Engineer: The target is an Invasion associated locus B family protein from Magnetovibrio, and the binder is a 66-residue minibinder.
Target sequence: MIRNLTPLSAGMALAVFLTFASPLPPAHAEALADNGAWQAIKELENGKPVCVMSAEPSKSEGNYTQRDTVLAIISHRVHEKRIGEVGIQIGYTFAAKSEAIATIDGKSEFKLFTQGGHAWAYDADADKALIAAMKAGTQMVVKGTSSRGTETTDTFSLSGFTATLNAINTACGVK
Starting binder, which serves as the first template: MSELQRRKERARRIIETVEAGGTLSPEDEKWLVIEAGFYIMFLVPADSKQARAAYLERLIEKAAAR

The two are predicted to dock like this:
């Protein structure tokens, strides 16, 4: 069986390829920041800006076998005058009527009320005080107790917290 | 649609289902308890965090009662 072989042309031109791609849309509507442990987005809710920043813990401890996502969240909903609201998604159901405790650098303690899998500062003044402590701190440690009695300790790095907070403040027009 | 918007819409549908006396799927019932609180805090126009959390508590109780 005999086949004719076609000679391959030698000589490849150097091609300098300019980027052809249009910018891909971001994974979020508008990504604002990604600083250390913290990331932020801006979104529109009925045409009004909403800004959210969040972090996962750098370390999670406790004698549990399963756990859902753990997040620390700060949000602005300026249209509703909800500025700098702090929340913790703990990844389990809190023990009924329990409090979570957020401690900054082993010094400043903040009691958080709980409902289901969430913990919050008690009011806007508590939010402001907690955020001020986080801006000045390096770590936030959150302790909670599950409905099954399992105690957990989650450590959040505050690296990039202030830069990310400044980004959402600017994006949502918060001083 | 962003992930935040999708989660807010999920929370809205859950509120509507439970307030109408409907039954949630097991997945939505778990999500209501574990994850929905942040998004419900966005959706409920109450004057205080405690009032929003009390609403969330009643919603969870209604869902469990079926």
């Amino acid at each position: 069986m005999i086949r004719n072989l076609t000679p391959l042309s030698a000589g490849m031109a150097l091609a300098v390829f300019l980027t052809f791609a249009s910018p891909l849309p971001p994974a979020h509507a508008e990504a604002l920041a990604d600083n250390g442990a913290w990331q932020a987005i801006k979104e529109l809710e009925n045409g009004k800006p909403v800004c959210v920043m969040s972090a996962e813990p750098s370390k999670s401890e406790g004698n549990y076998t399963q756990r859902d996502t753990v997040l620390a969240i700060i949000s602005h909903r300026v249209h509703e005058k909800r500025i700098g609201e702090v929340g913790i998604q703990i990844g389990y159901t809190f023990a009924a009527k329990s409090e979570a405790i957020a401690t900054i650098d082993g010094k400043s303690e903040f009691k958080l009320f709980t409902q289901g899998g969430h913990a919050w500062a008690y009011d806007a003044d508590a939010d402001k005080a907690l955020i001020a402590a986080m801006k000045a701190g390096t770590q936030m440690v959150v302790k909670g107790t599950s409905s099954r009695g399992t105690e957990t300790t989650d450590t959040f790095s505050l690296s990039g917290f202030t830069a990310t907070l400044n980004a959402i403040n600017t994006a949502c027009g918060v001083k | 649609m962003s992930e935040l918007q999708r989660r807010k819409e999920r929370a809205r549908r859950i509120i509507e289902t439970v307030e109408a006396g409907g039954t949630l799927s097991p997945e939505d019932e778990k999500w209501l308890v574990i994850e929905a609180g942040f998004y419900i805090m966005f959706l409920v126009p109450a004057d205080s965090k405690q009032a929003r959390a009390a609403y969330l508590e009643r919603l969870i109780e209604k869902a469990a009662a079926r």
Both the structures and the verdicts we discuss are computed predictions; no binding has been measured.

Engineer: The first step pairs two substitutions, F42W in helix 2 and Q50R in helix 3. What were the old residues doing?

Analyst: The binder's Phe42 lies against the target's Val50 and Arg77, and its backbone hydrogen-bonds to Arg77. Gln50 makes a side-chain hydrogen bond to the backbone of the target's Tyr122. The pair comes out ahead in the prediction, so both substitutions enter the template. Trp42 now also reaches the target's Glu45, Val52 and Ser75, with a hydrogen bond to Glu45, while Arg50 rests on Phe113 and Tyr122. A larger aromatic surface at 42 probably helps, but the two changes came together and neither can claim the credit.

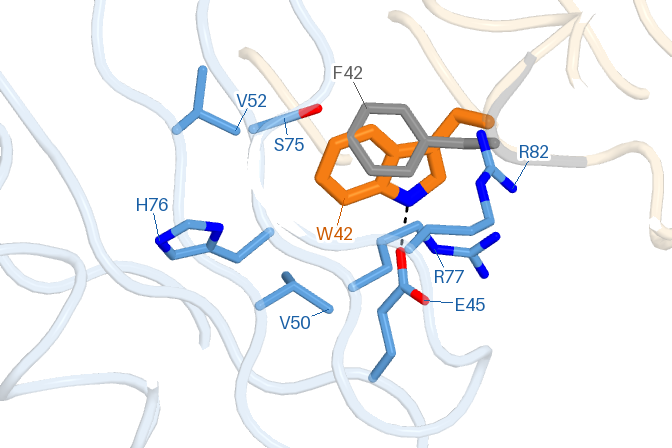
Close-up of F42W, with the old side chain in gray, the new one in orange and the target's residues in blue, including Glu45, Val50, Val52 and Arg77. Only one of the repeated predictions is pictured each time, with dashes for its possible hydrogen bonds; the text follows the consensus of the predictions, so the two can differ.

Engineer: Next is I34A, also in helix 2. What does the isoleucine touch?

Analyst: Ile34 nestles among the target's loop residues Asp68, Gly91, Tyr92 and Thr93. Cutting it back to alanine is predicted to be strongly deleterious, and the template keeps Ile34. Ala34 has only glancing contact with the target's Asp68, Tyr92 and Gly117. The likely reason is size: alanine is too small to fill the space the isoleucine occupied.

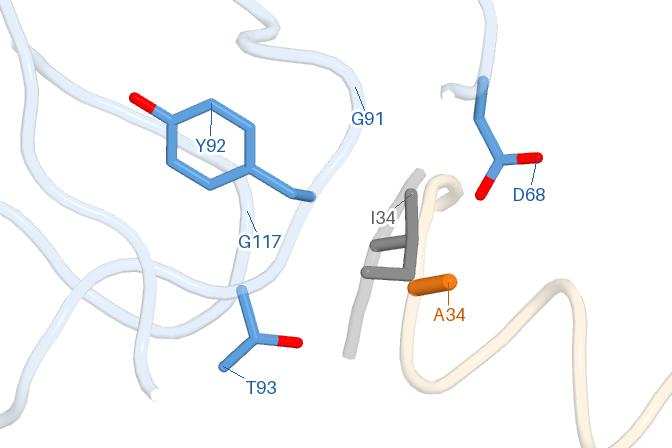
Close-up of I34A beside the target's Asp68, Gly91, Tyr92, Thr93 and Gly117.

Engineer: One helical turn along is Phe38. What happens with F38M?

Analyst: Phe38 sits against Val52, Ile73 and Ser75 on the target's strands, and its backbone hydrogen-bonds to His118. With methionine the design is less likely to bind, by the model, so Phe38 stays. Met38 keeps the backbone hydrogen bond but holds only Ile73 with its side chain. The binder's Trp42 also loses some contacts nearby. Methionine is greasy but lacks the broad aromatic ring, which may be why it covers less of this surface.

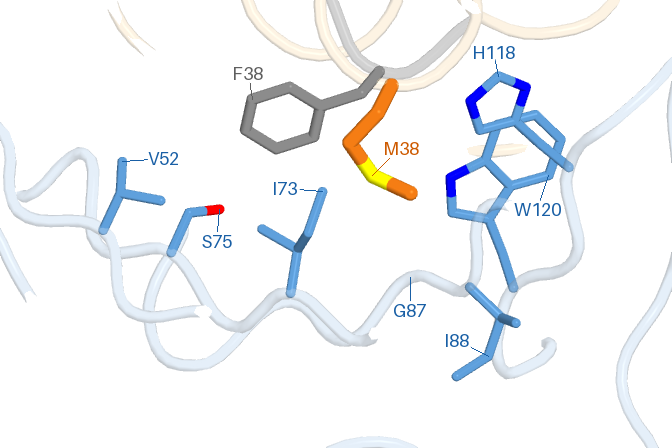
Close-up of F38M with the target's Val52, Ile73, Ser75 and His118 among the residues drawn.

Engineer: Now W42F together with P45D, the second in the loop after helix 2. What is at stake?

Analyst: Trp42 has the contacts described in the first step, plus a backbone hydrogen bond to the target's Arg82. Pro45 has no steady contact with the target. The double substitution comes out behind in the prediction, and neither change is kept. Phe42 falls back to Val50 and Arg77, and Asp45 finds no steady partner. The smaller ring at 42 could account for the loss, but a change to the loop could too, and this step cannot separate them.

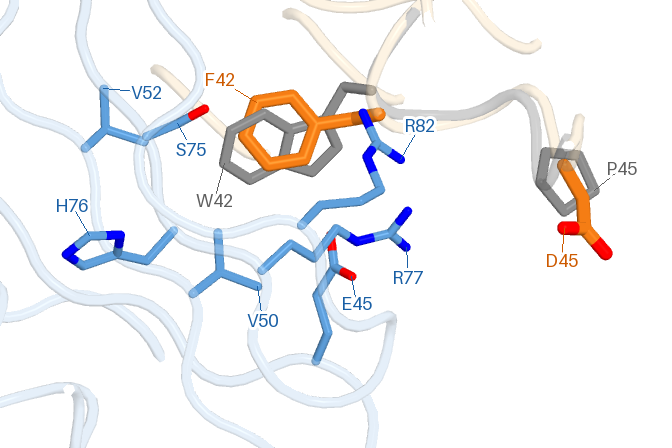
Close-up of W42F and P45D near the target's Glu45, Val50, Val52, Arg77 and Arg82.

Engineer: The following step replaces two lysines, with K8W in helix 1 and K49H in helix 3. What were they contributing?

Analyst: Lys8 forms salt bridges with the target's Glu43 and Glu45. Lys49 forms one with Asp127, hydrogen-bonds through its side chain to the backbone of Ala121, and lies along Glu85, Phe113 and Trp120. Together the substitutions are predicted to be severely deleterious, and both lysines remain. The model does not place this variant with confidence, so it offers no new contacts to read. Losing two positive charges opposite acidic residues is a plausible cause, though the share of each is unknown.

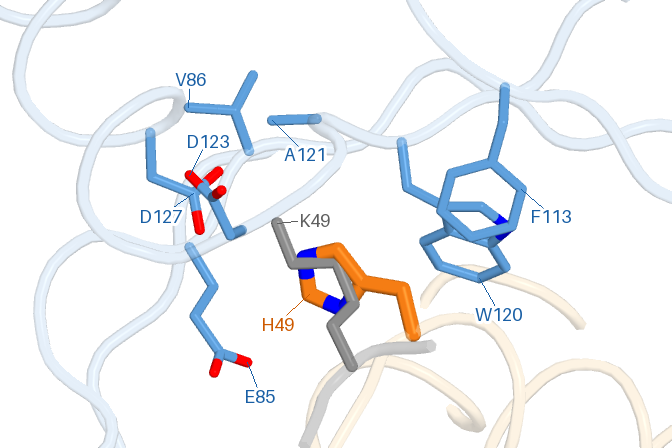
Close-up of K49H around the target's Glu85, Phe113, Trp120, Ala121 and Asp127.

Engineer: What about L56Y, in helix 3?

Analyst: Leu56 rests on the target's Gln115. Tyrosine makes the design more likely to bind, by the model, and L56Y joins the template. Tyr56 still covers Gln115 and adds a hydrogen bond to His118. Some contacts elsewhere are traded away, including one of Lys8's salt bridges. A larger, aromatic side chain with a polar hydroxyl seems to suit this mixed patch better than leucine.

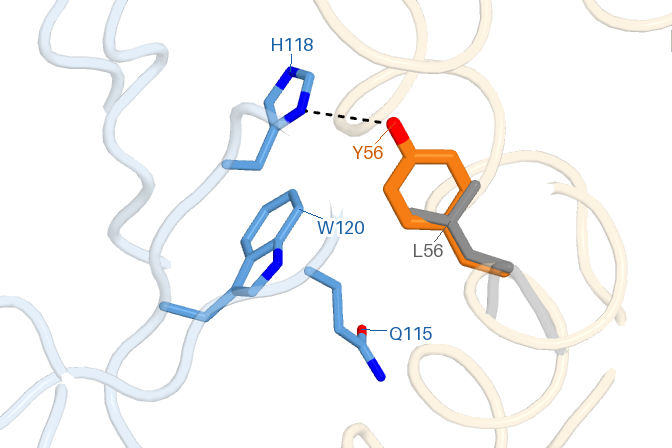
Close-up of L56Y with the target's Gln115, His118 and Trp120.

Engineer: Then comes E35Y in helix 2 with A54L in helix 3. How are those positions placed?

Analyst: Glu35 lies against the target's Gln89, although its negative charge is uncomfortably near Asp68. Ala54 just grazes Gln115. This pair falls far behind in the prediction, so Glu35 and Ala54 are retained. No dependable pose emerges, and the contacts cannot explain the drop. Both replacements are much bulkier, which may be hard to accommodate, but which one does the damage is unresolved.

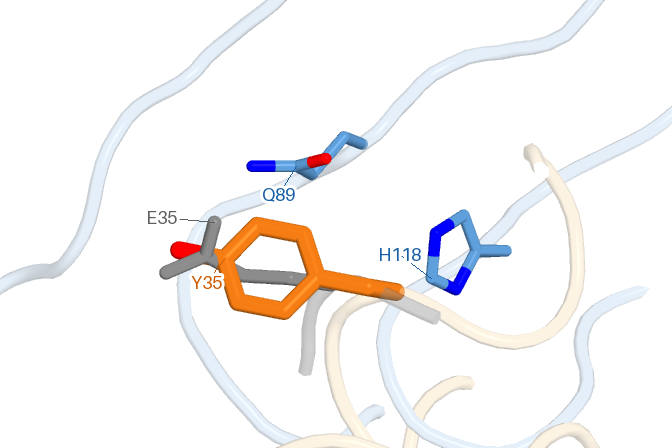
Close-up of E35Y, laid onto the earlier design's pose, with the target's Gln89 and His118.

Engineer: W42F returns here, this time with E57A in helix 3. Where do the old residues stand in the current template?

Analyst: Trp42 covers the target's Val52, Ser75 and Arg77, with a backbone hydrogen bond to Arg82. Glu57 hydrogen-bonds to Gln115. The pair is predicted to be neutral, and the template is left unchanged. Phe42 holds Val50, Ser75 and Arg77, and Ala57 still touches Gln115. Phenylalanine, also aromatic, may be a workable substitute at 42, but an offsetting effect from E57A cannot be excluded.

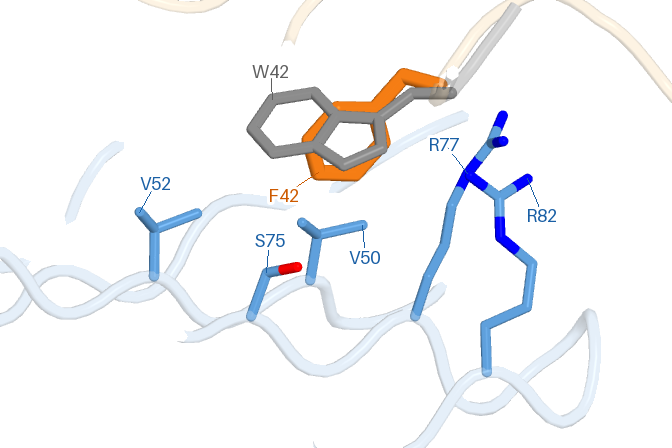
Close-up of W42F with the target's Val50, Val52, Ser75, Arg77 and Arg82.

Engineer: In helix 1, Q5E swaps a neutral side chain for an acidic one. What is next to it?

Analyst: Gln5 lies against the target's Glu43. The substitution makes no real difference in the prediction, and Gln5 stays. Glu5 ends up with its charge close to the like charge of Glu43, which should be unfavorable. Lys8, however, regains a salt bridge with that same Glu43, and this may compensate.

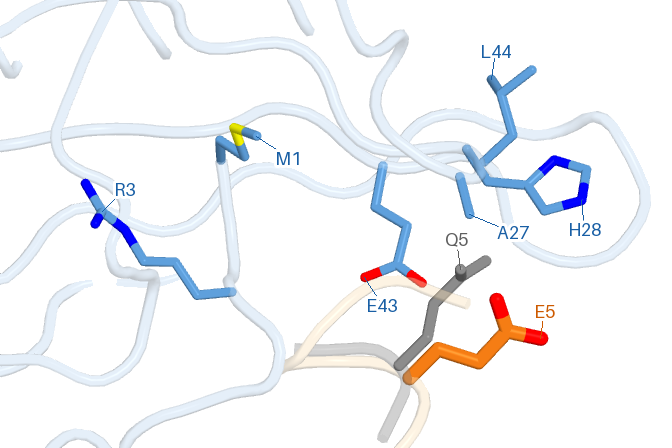
Close-up of Q5E near the target's Glu43, Leu44 and His28.

Engineer: And I60H, toward the end of helix 3?

Analyst: Ile60 makes only slight contact with the target's Gly116. Even so, histidine is predicted to be highly deleterious, and the isoleucine is kept. The model gives no reliable placement for the variant. So little contact was there to lose that the interface does not explain the result; a polar residue replacing a greasy one might instead disturb the binder's own packing.

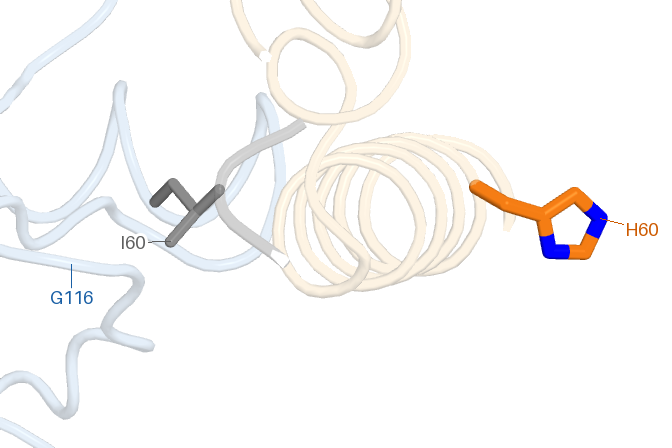
Close-up of I60H, laid onto the earlier design's pose, with the target's Gly116.

Engineer: Back in helix 1, what does L4F do?

Analyst: Leu4 sits on the target's Ile41 and Glu43. Phenylalanine comes out ahead in the prediction, and L4F is carried forward. Phe4 touches the same two residues, so the gain is not a new partner. Its larger ring may simply cover them better. Nearby, Phe38 recovers Val52 and Ser75, and Trp42 recovers its hydrogen bond to Glu45.

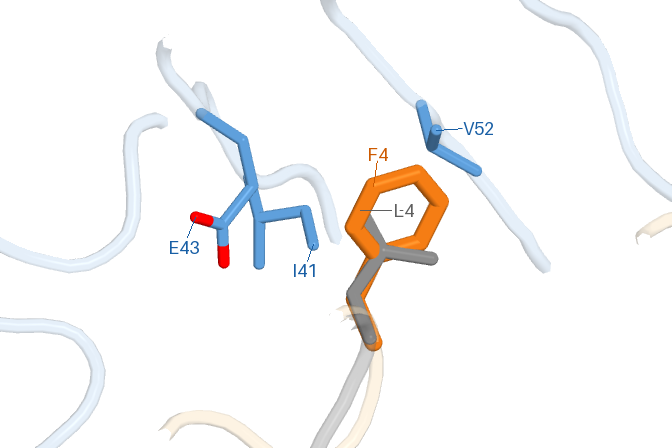
Close-up of L4F with the target's Ile41, Glu43 and Val52.

Engineer: G37N puts a side chain where helix 2 has none. What does the glycine do?

Analyst: Gly37 offers a backbone hydrogen bond to the target's His118. Asparagine is predicted to be deleterious, and Gly37 remains. Asn37 does gain hydrogen bonds to Gln115 and Trp120 and lies against His118. Yet Lys30 loses its salt bridge with Asp68, and Ile34 and Glu35 each lose a contact. The added bulk probably costs more around it than its own polar contacts return.

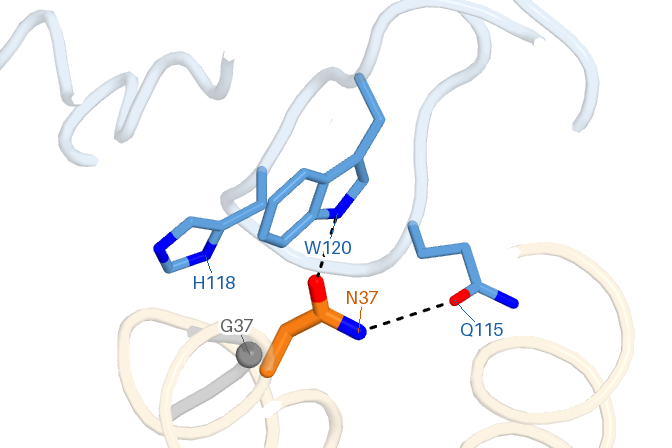
Close-up of G37N with the target's Gln115, His118 and Trp120.

Engineer: Lys30, near the start of helix 2, is next, with K30H. Which target residue does it face?

Analyst: It faces Asp68, with which it forms a salt bridge. The exchange is predicted to be neutral, so the template keeps lysine. His30 hydrogen-bonds to the same aspartate, which suggests that a polar partner for Asp68 can serve about as well as a full salt bridge here.

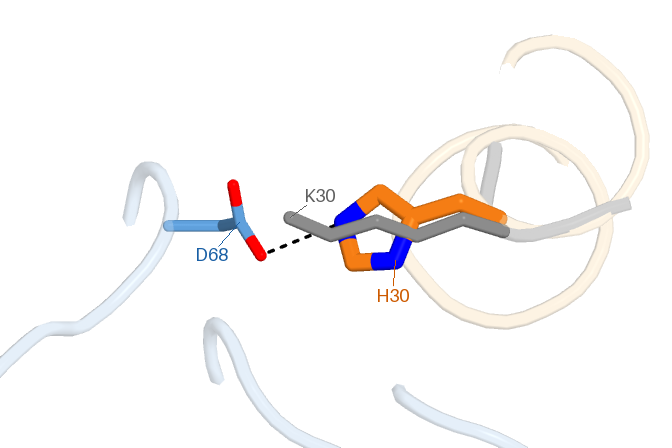
Close-up of K30H with the target's Asp68.

Engineer: A53M enlarges a small residue in helix 3. What does the alanine contact?

Analyst: Ala53 lies against the target's Phe113. Methionine leaves the design less likely to bind, by the model, and Ala53 stays. Met53 adds Trp120 and a backbone hydrogen bond to Gln115, but Lys49 gives up its contacts with Phe113 and Trp120, and Tyr56 gives up Trp120. The longer side chain appears to crowd its neighbors.

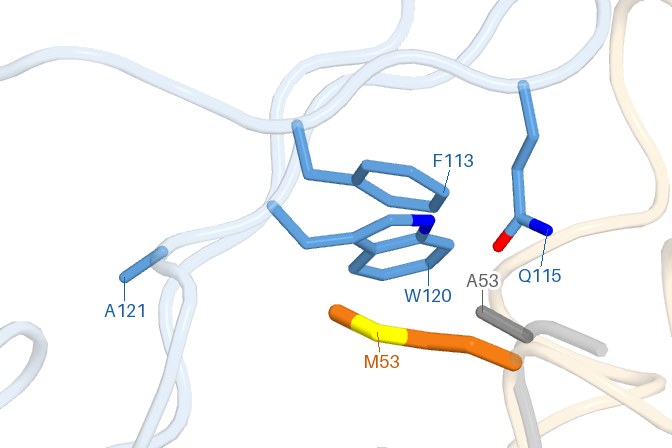
Close-up of A53M with the target's Phe113, Gln115, Trp120 and Ala121.

Engineer: Pro45 comes up again, alone this time, as P45L. Does it touch anything now?

Analyst: Only the edge of the target's Arg82. Leucine comes out far behind in the prediction, and the proline is kept. There is no trustworthy pose, so the contacts do not account for the loss. Proline stiffens a loop, and losing that restraint may matter.

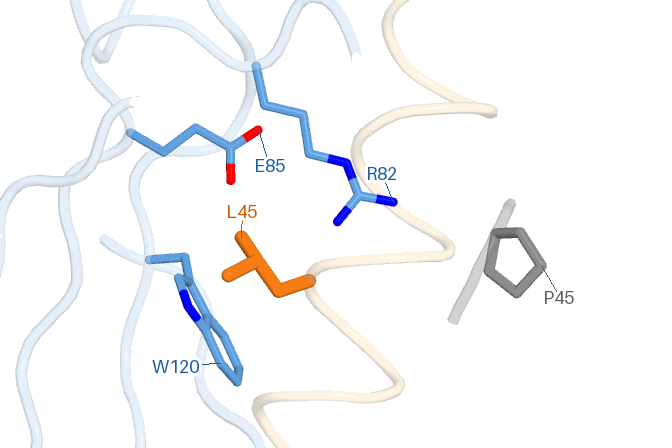
Close-up of P45L, laid onto the earlier design's pose, with the target's Arg82, Glu85 and Trp120.

Engineer: Which design stands as the overall best?

Analyst: The template carrying F42W, Q50R, L56Y and L4F. It is predicted to be far better than the starting design, with a confidently modelled interface.
Final binder: MSEFQRRKERARRIIETVEAGGTLSPEDEKWLVIEAGFYIMWLVPADSKRARAAYYERLIEKAAAR

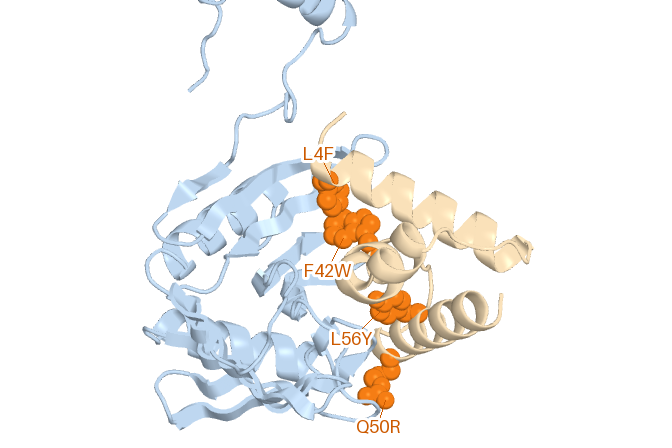
The whole final complex, with the target in pale blue, the binder in pale orange and the side chains that differ from the start as orange spheres.

Engineer: What, then, does this target want from a binder?

Analyst: The predictions favor a greasy, largely aromatic face on helix 2. Position 34 needs a side chain with isoleucine's bulk to fill the pocket by Asp68 and Tyr92, and 38 favors phenylalanine over methionine against the strands. An aromatic belongs at 42; tryptophan is in the best design, but its edge over phenylalanine is unsettled because every test there included a second change. Aromatics are also favored at 4, over Ile41 and Glu43, and at 56, by Gln115.

Around that face, the target's acidic residues call for positive or polar partners. Lys8 and Lys49 are best left in place, though they were only tested together, while position 30 tolerates lysine or histidine opposite Asp68. Position 5 accepts glutamine or glutamate.

What to avoid is bulk where the fit is close: Gly37 and Ala53 are favored small. Pro45 and Ile60 also deserve protection, despite touching the target so little. Their predicted importance is a reminder that contacts alone do not tell the whole story.